# Designing a minibinder for an ASCH domain protein

The target is an ASCH domain-containing protein from Candidatus Yanofskybacteria.

Target sequence: MANKTLILRFCSRDRKNFLEVKRGEKWVETRAAIERYAQIKKGDKLIFVCGRERLSKVVKRVAIHKSIQALFKKYKIKDVMPWVKTLTEVRNAYHSYSGYDAKIKKLGLIAWELK

Starting binder: ETLESNLRFLERQQEDDLRELEKYAANGGRQPSRDPDSPFGGDPMSPEELREFIEETFAELMADLLASA

Co-folded model of the target and the binder:
């Protein structure tokens, strides 16, 4: 029985985030829930790519949250973004992506728990 | 999930990545805005190197999927 495989690419600017996933510090990956990402279920594989490096994680749990606030009712900030401490910093991180506030409002945030 | 469905999922991702890479290359190797769904900005690899890497990566993943069928 084959599972889906999703590739998540980090540009070099975001290599720190890639390393946090590799070290297990960032054990929850989140994205605005576009159709491609919404198809991912428990047991599916995520392949994180940065430059020529790849790493594989298996999805232990998936859920879509209505907002950043709803997401962090479930997870500690450090589980998702180990580099930040406050909800304001979290919002700024998502805001740094063009149009992401609108995407989150429209689609929600999918959260993948990684093993 | 069927083998065919999983192959289409990989094929669609490859198509989307190559399309976004083409936009990045056409824009002189600059991303118009930061987007986690199109993450080619500031990459040390050239667009040509990136194309080869994307094609190689998806070929490996499709082969792995077919071998597991």
């Amino acid at each position: 029985m084959a599972n889906k495989t999703l590739i998540l690419r980090f540009c070099s600017r975001d290599r720190k985030n890639f390393l946090e996933v590799k070290r297990g510090e960032k054990w929850v990956e989140t994205r605005a829930a576009i159709e491609r990402y919404a198809q991912i279920k428990k047991g599916d594989k995520l392949i994180f790519v940065c430059g020529r490096e790849r790493l594989s994680k298996v999805v232990k749990r998936v859920a879509i949250h209505k907002s950043i606030q709803a997401l962090f009712k479930k997870y500690k900030i450090k589980d998702v973004m180990p580099w930040v401490k406050t909800l304001t910093e979290v919002r700024n991180a998502y805001h740094s992506y063009s149009g992401y506030d609108a995407k989150i409002k429209k689609l929600g945030l999918i959260a993948w728990e990684l093993k | 999930e069927t083998l065919e469905s999983n192959l289409r999922f990989l094929e669609r991702q490859q198509e989307d990545d190559l399309r976004e890479l083409e936009k990045y290359a056409a824009n002189g190797g600059r991303q118009p805005s930061r987007d986690p769904d199109s993450p080619f900005g500031g990459d040390p690899m050239s667009p040509e190197e990136l194309r080869e890497f994307i094609e190689e990566t998806f070929a490996e993943l499709m082969a792995d999927l077919l071998a597991s069928a």

All structures and binding changes here are computed predictions, and none is confirmed by measurement.

## Design 1

The binder's Phe9 nestles among target Lys4, Thr5, Leu6, Arg36, Gln39 and Ile40, while its Phe53 rests on target Val49 and Arg52. Would changing phenylalanine 9 to leucine and phenylalanine 53 to isoleucine be a step backward from the starting binder, our first incumbent?

Yes, predicted binding worsens sharply, and no reliable complex emerges. Smaller aliphatic side chains may leave both sites underfilled.

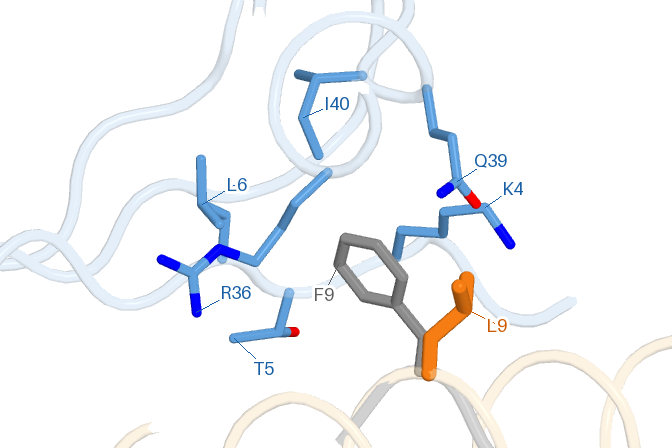
Phenylalanine 9 to leucine, overlaid on the earlier pose near target Lys4, Leu6 and Ile40, with the old side chain gray, the new one orange and target residues blue. Here and below, any dashes link polar atoms that lie close in one sampled model; the text goes by what most predictions agree on, which may be fewer bonds.

## Design 2

Binder Glu1 forms a salt bridge with target Lys4, and binder Leu10 leans on target Thr5. Would changing glutamate 1 to lysine and leucine 10 to lysine give better or worse binding?

Much worse, by prediction, with no dependable placement on the target. Added positive charge near the target's Lys4 is a plausible cause, as is losing the leucine's packing.

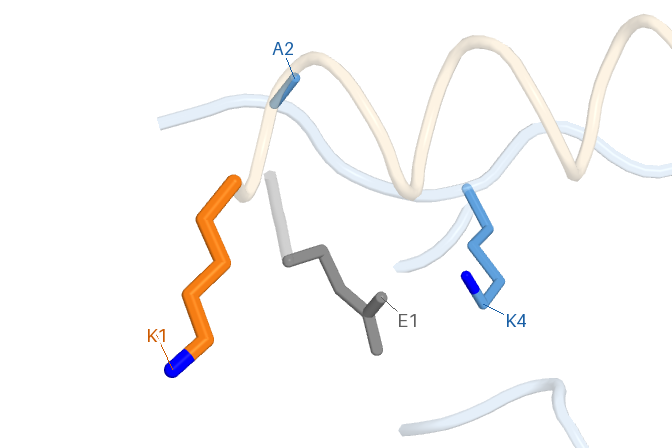
Glutamate 1 to lysine, overlaid on the earlier pose beside target Ala2 and Lys4.

## Design 3

In the binder's loop, Ser33 grazes target Ser98, while Pro36 lies against target Tyr97 and Tyr100 and hydrogen-bonds through its backbone to target Arg31. What would you expect from serine 33 to glutamine with proline 36 to leucine?

Probably no change in binding, so the incumbent stays. Gln33 settles against Ser98, and Leu36 keeps proline's contacts while also packing on Arg31. Either nonpolar side chain seems to suit the tyrosines.

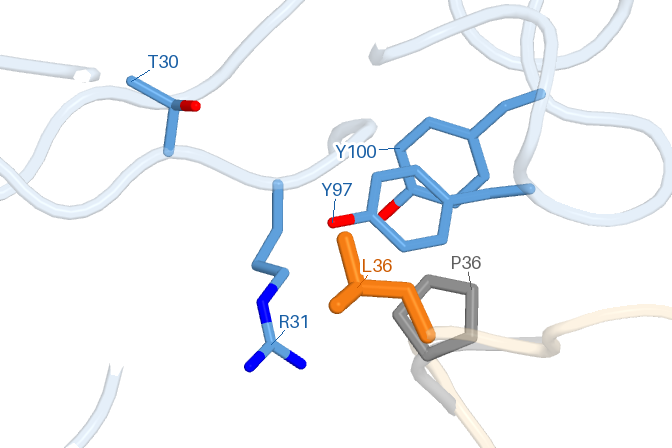
Proline 36 to leucine, with target Arg31, Tyr97 and Tyr100.

## Design 4

Besides Phe9 in its pocket, the binder has Glu60 paired with target Arg54. What is your best estimate for phenylalanine 9 to asparagine with glutamate 60 to arginine?

Binding weakens greatly, by this estimate, and the binder's position becomes uncertain. A small amide is probably a poor replacement for the ring, and Arg60 could repel Arg54.

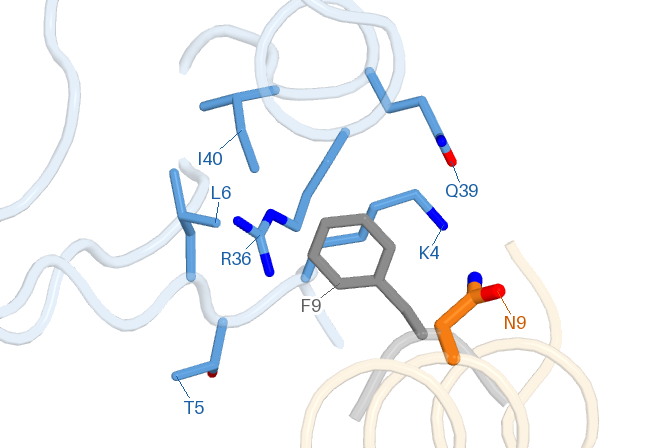
Phenylalanine 9 to asparagine, overlaid on the earlier pose near target Leu6, Arg36 and Ile40.

## Design 5

Binder Gln13 hydrogen-bonds to the backbone of target Thr5 and Ile7 and packs against target Leu6; binder Gly41 skims target Cys11 and Ser12. In short, what is the expected effect of glutamine 13 to tryptophan with glycine 41 to serine?

Binding is expected to fall steeply, and no trustworthy pose is found. Tryptophan cannot both donate and accept hydrogen bonds as glutamine's amide does, and serine may strain the loop.

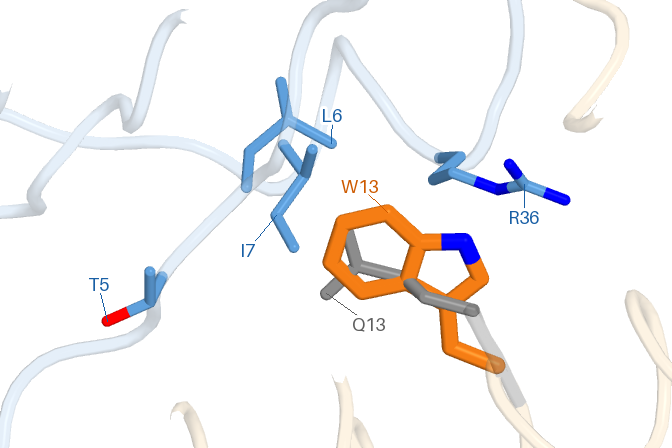
Glutamine 13 to tryptophan, with target Thr5, Leu6 and Ile7.

## Design 6

Binder Asp43 and Glu49 only brush target Ser12 and Arg52, respectively. Would aspartate 43 to glutamate with glutamate 49 to isoleucine set us back?

No, the prediction is more like standing still, and the incumbent remains. Glu43 hydrogen-bonds to Ser12, while Ile49 makes no lasting contact. The binder also loses hydrogen bonds from Gly42 to Ser12 and from Arg34 to target Ser96, so gains and losses may cancel.

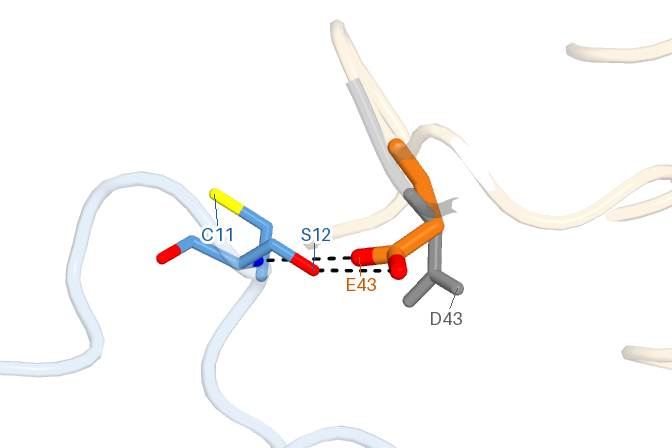
Aspartate 43 to glutamate, with target Cys11 and Ser12.

## Design 7

One helical turn beyond Gln13 and its bonds to the target backbone, binder Asp17 pairs with target Arg9. Would glutamine 13 to lysine with aspartate 17 to glutamine beat the incumbent or trail it?

It trails far behind in predicted binding, without a convincing pose. Lysine cannot accept a hydrogen bond and glutamine cannot form the salt bridge; either loss could be responsible.

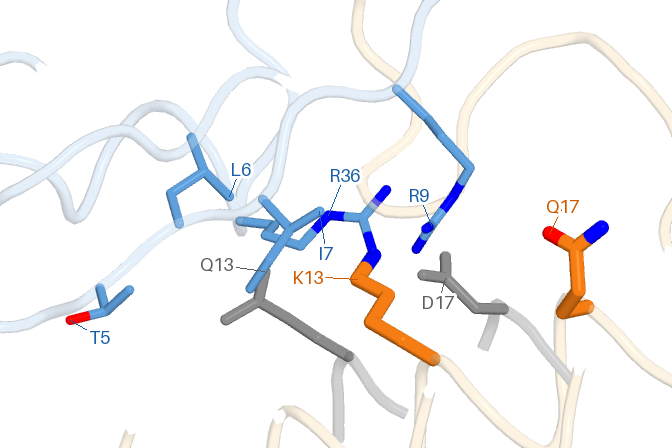
Glutamine 13 to lysine and aspartate 17 to glutamine, overlaid on the earlier pose near target Thr5, Ile7 and Arg9.

## Design 8

Binder Glu60 bridges to target Arg54, and binder Leu65 just reaches target Ala2. What, if anything, would glutamate 60 to histidine with leucine 65 to alanine do to binding?

Probably nothing, and we keep the incumbent. Neither new residue holds on to the target, which suggests that this salt bridge is dispensable.

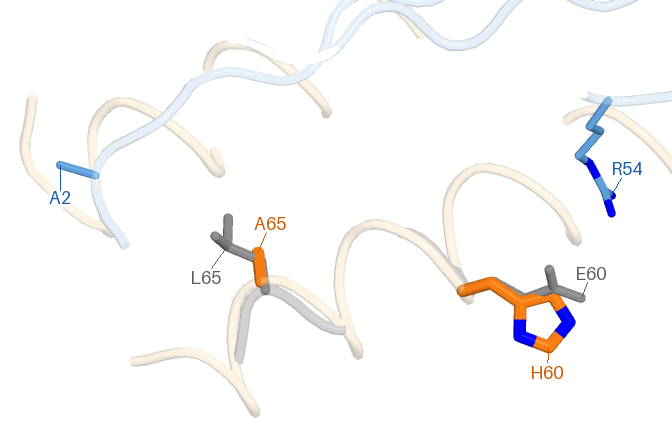
Glutamate 60 to histidine and leucine 65 to alanine, with target Ala2 and Arg54.

## Design 9

Near the Phe9 pocket, binder Asn6 hydrogen-bonds to the backbone of target Ala2 and Asn3. Do you estimate that asparagine 6 to aspartate with phenylalanine 9 to threonine strengthens, weakens or preserves binding?

It weakens binding severely, by this estimate, leaving the complex ill-defined. Aspartate lacks asparagine's hydrogen-bond donor, and threonine probably fills little of the pocket.

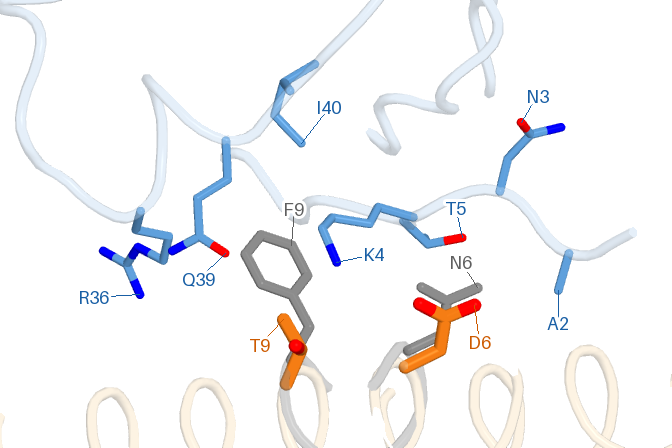
Asparagine 6 to aspartate and phenylalanine 9 to threonine, overlaid on the earlier pose near target Ala2, Asn3 and Ile40.

## Design 10

Binder Phe9 occupies its pocket, and binder Phe58 covers target Ile7. Briefly, what should follow from phenylalanine 9 to methionine with phenylalanine 58 to methionine?

A large drop in binding is expected, with no secure docking. Flexible methionine may not reproduce a flat ring's fit. Every replacement of Phe9 has fared badly, though always alongside another substitution.

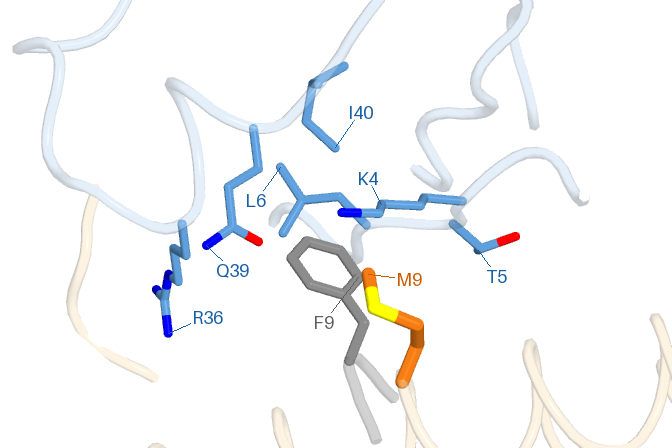
Phenylalanine 9 to methionine, with target Leu6, Arg36, Gln39 and Ile40.

## Design 11

Binder Pro39 sits against target Arg9, and binder Phe58 against target Ile7. Would proline 39 to isoleucine with phenylalanine 58 to leucine be a step backward?

Yes, a long one, by prediction. Ile39 still meets Arg9, but Leu58 loses hold of Ile7, and binder Ser5 no longer bonds to target Lys4. Lost hydrophobic cover may explain it, as may a loop loosened without proline.

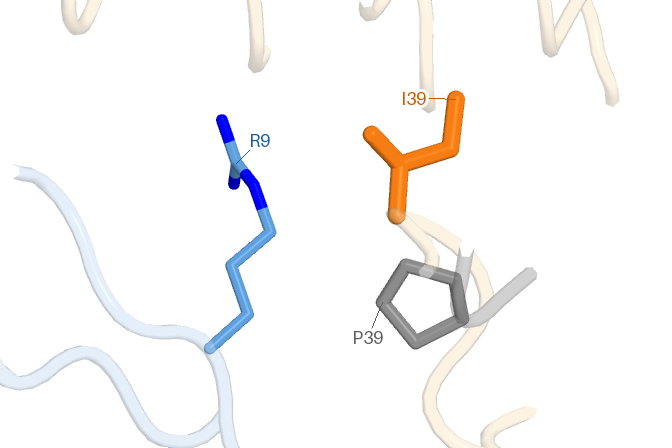
Proline 39 to isoleucine beside target Arg9, with the old binder overlaid on the new pose.

## Design 12

Binder Glu1 pairs with target Lys4, and binder Thr57 touches target Arg54. Would glutamate 1 to serine with threonine 57 to leucine bind better or worse than the incumbent?

Better, the prediction says, and both substitutions carry forward in a new incumbent. Ser1 gives up the salt bridge, binder Asn6 gains a hydrogen bond to Lys4, and Leu57 reaches target Ile7 as well as Arg54. Extra hydrophobic packing is a likely contributor, although neither substitution is tested alone.

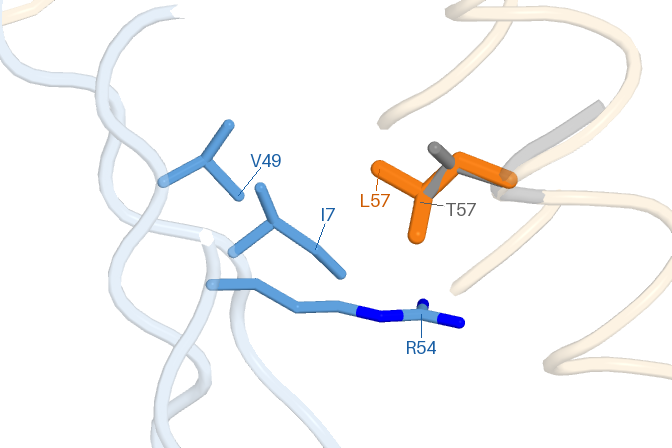
Threonine 57 to leucine, with target Ile7, Val49 and Arg54.

## Design 13

Binder Gly29 has no regular contact with the target, and binder Asp35 only grazes target Lys103. What would you expect from glycine 29 to asparagine with aspartate 35 to asparagine?

Probably stronger binding, so this design becomes the incumbent. Neither asparagine engages the target steadily, but the backbone of binder Asp37 gains a hydrogen bond to target Arg36. The loop may settle differently; the contacts offer no fuller explanation.

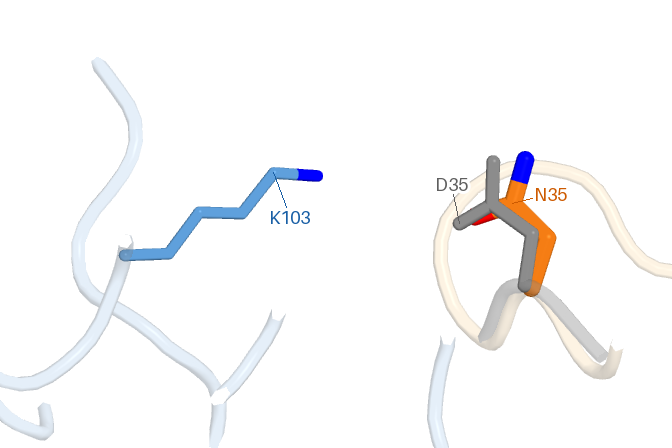
Aspartate 35 to asparagine, with target Lys103.

## Design 14

Binder Leu10 rests on target Thr5, while binder Asp37 hydrogen-bonds to target Arg36 and Tyr37 and pairs with target Lys103. What is your estimate for leucine 10 to glutamate with aspartate 37 to glutamate?

Binding weakens, by this estimate. Glu10 bonds to the Thr5 backbone, but binder Phe9 loses touch with Thr5. Glu37 keeps the salt bridge and packs on target Ile34 and Tyr37, yet drops both hydrogen bonds, perhaps because it is too long.

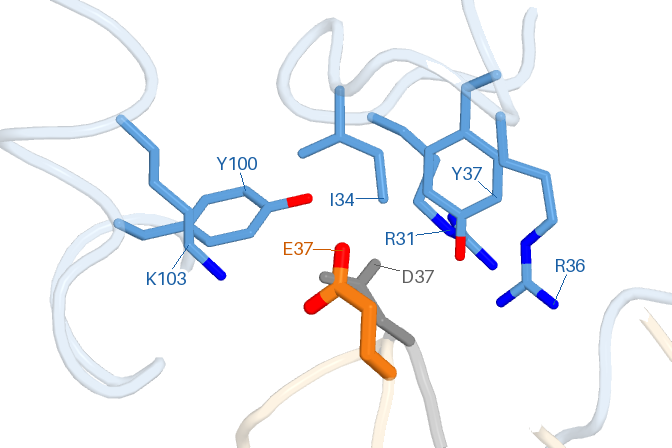
Aspartate 37 to glutamate, with target Arg36, Tyr37 and Lys103.

## Design 15

Binder Arg34 pairs with target Asp14, packs on target Tyr97 and bonds backbone to backbone with target Ser98, but lies near the like-charged target Arg13. Binder Leu65 now has no steady partner. What is the expected effect of arginine 34 to histidine with leucine 65 to alanine?

Essentially none is expected, so the incumbent holds. His34 keeps the Tyr97 and Ser98 contacts, packs on Arg13 and hydrogen-bonds to Asp14, while Ala65 stays clear. Relief from repulsion may offset the lost salt bridge.

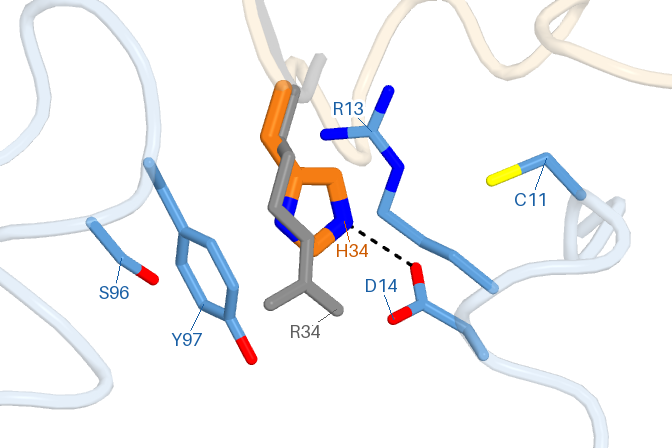
Arginine 34 to histidine, with target Arg13, Asp14 and Tyr97.

## Design 16

Binder Leu10 contacts target Thr5, and binder Arg34 engages target Asp14, Tyr97 and Ser98. Would leucine 10 to isoleucine with arginine 34 to tyrosine lose ground?

Yes, predicted binding worsens greatly. Tyr34 makes much the same contacts as histidine and adds target Cys11, whereas Ile10 scarcely reaches Thr5. Beta-branched isoleucine may fit the helix poorly, though tyrosine's bulk could also be to blame.

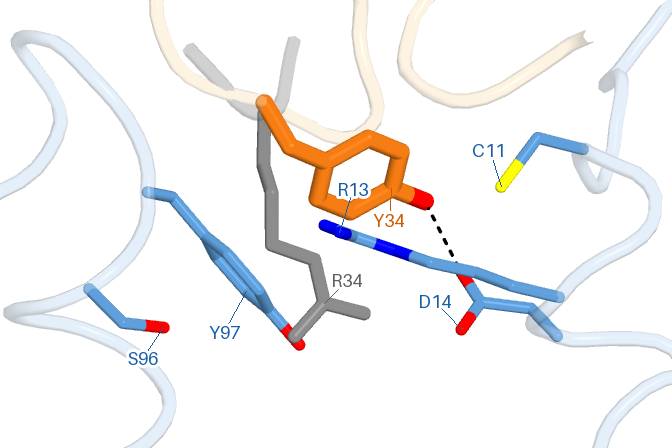
Arginine 34 to tyrosine, with target Cys11, Arg13, Asp14 and Tyr97.

## Design 17

Binder Arg34 bridges to target Asp14, while binder Ser38 has no consistent target partner. Would arginine 34 to histidine with serine 38 to lysine bind better or worse?

Neither; predicted binding is about the same, and the incumbent stays. His34 again meets Asp14, Tyr97 and Ser98. Lys38 makes no steady contact, which may be why its charge is tolerated.

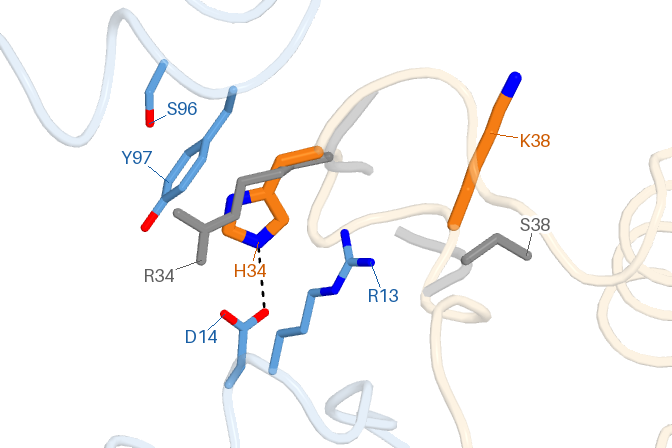
Arginine 34 to histidine and serine 38 to lysine, with target Arg13, Asp14 and Tyr97.

## Design 18

Binder Ser5 hydrogen-bonds to target Lys4, and binder Arg34 pairs with target Asp14. What would you expect serine 5 to glutamate with arginine 34 to histidine to do?

Probably nothing to binding, so neither is adopted. His34 retains its usual partners, and Glu5 barely meets Lys4 despite their opposite charges. The serine's hydrogen bond appears to matter little.

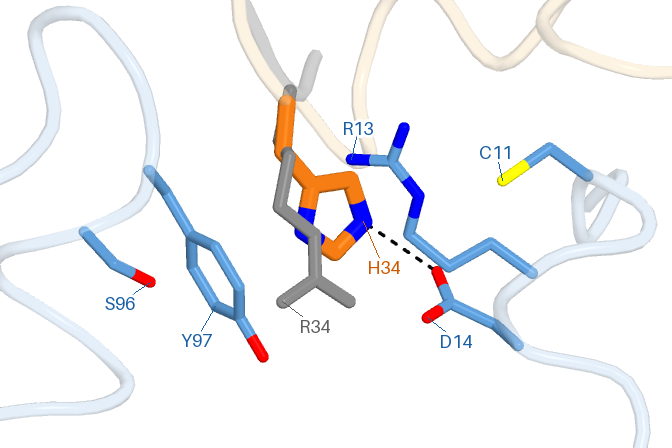
Arginine 34 to histidine, with target Asp14, Ser96 and Tyr97.

## Design 19

Binder Leu57 covers target Ile7, and binder Glu60 pairs with target Arg54. What is your best estimate for leucine 57 to lysine with glutamate 60 to lysine?

Binding weakens sharply, by this estimate. Lys57 leaves Ile7, and both lysines only skim Arg54. Since design 8 tolerates losing the salt bridge, lost hydrophobic packing or repulsion from Arg54 is the likelier cause.

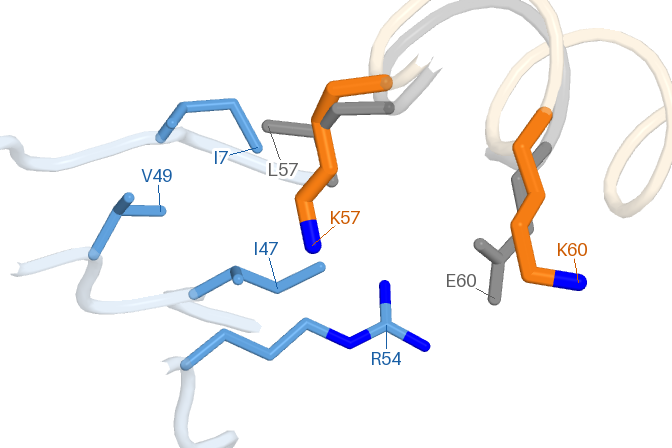
Leucine 57 to lysine and glutamate 60 to lysine, with target Ile7, Val49 and Arg54.

## What the target wants

Design 13 is the best overall, with a confidently modelled interface and stronger predicted binding than the start. It carries glutamate 1 to serine, glycine 29 to asparagine, aspartate 35 to asparagine and threonine 57 to leucine.

Final binder: STLESNLRFLERQQEDDLRELEKYAANGNRQPSRNPDSPFGGDPMSPEELREFIEELFAELMADLLASA

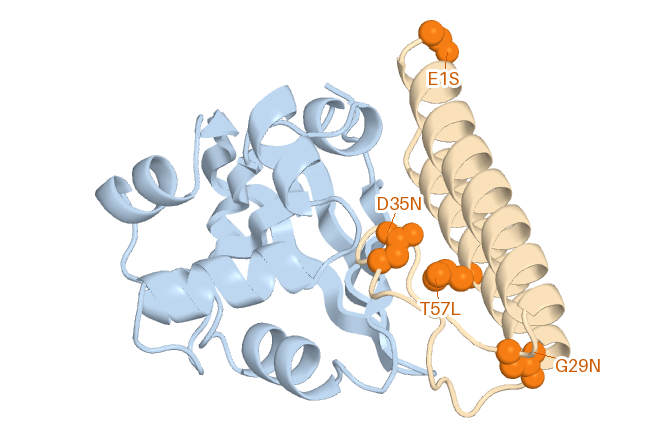
The final complex, with the target pale blue, the binder pale orange and side chains that differ from the start as orange spheres.

Because substitutions come in pairs, lessons about single positions are inferences. On the binder's first helix, the predictions favor an aromatic ring at position 9 for the pocket around target Leu6 and Ile40, leucine at 10, amides at 6 and 13 to bond with the target backbone, and aspartate at 17 facing target Arg9.

In the binder's loop, they favor Pro39 against target Arg9, the short acidic Asp37 near target Tyr37 and Lys103, and the Asn29 and Asn35 pair. Position 34 accepts arginine or histidine, and 36 proline or leucine. On the second helix, they favor hydrophobic bulk: Phe53 over target Val49, with Leu57, Phe58 and the untested Leu61 over target Ile7.

The salt bridges from binder positions 1 and 60 look expendable. The predictions warn against replacing the rings at 9, 53 and 58, disturbing Leu10 or Gln13, and placing positive charge near the target's Lys4 or Arg54.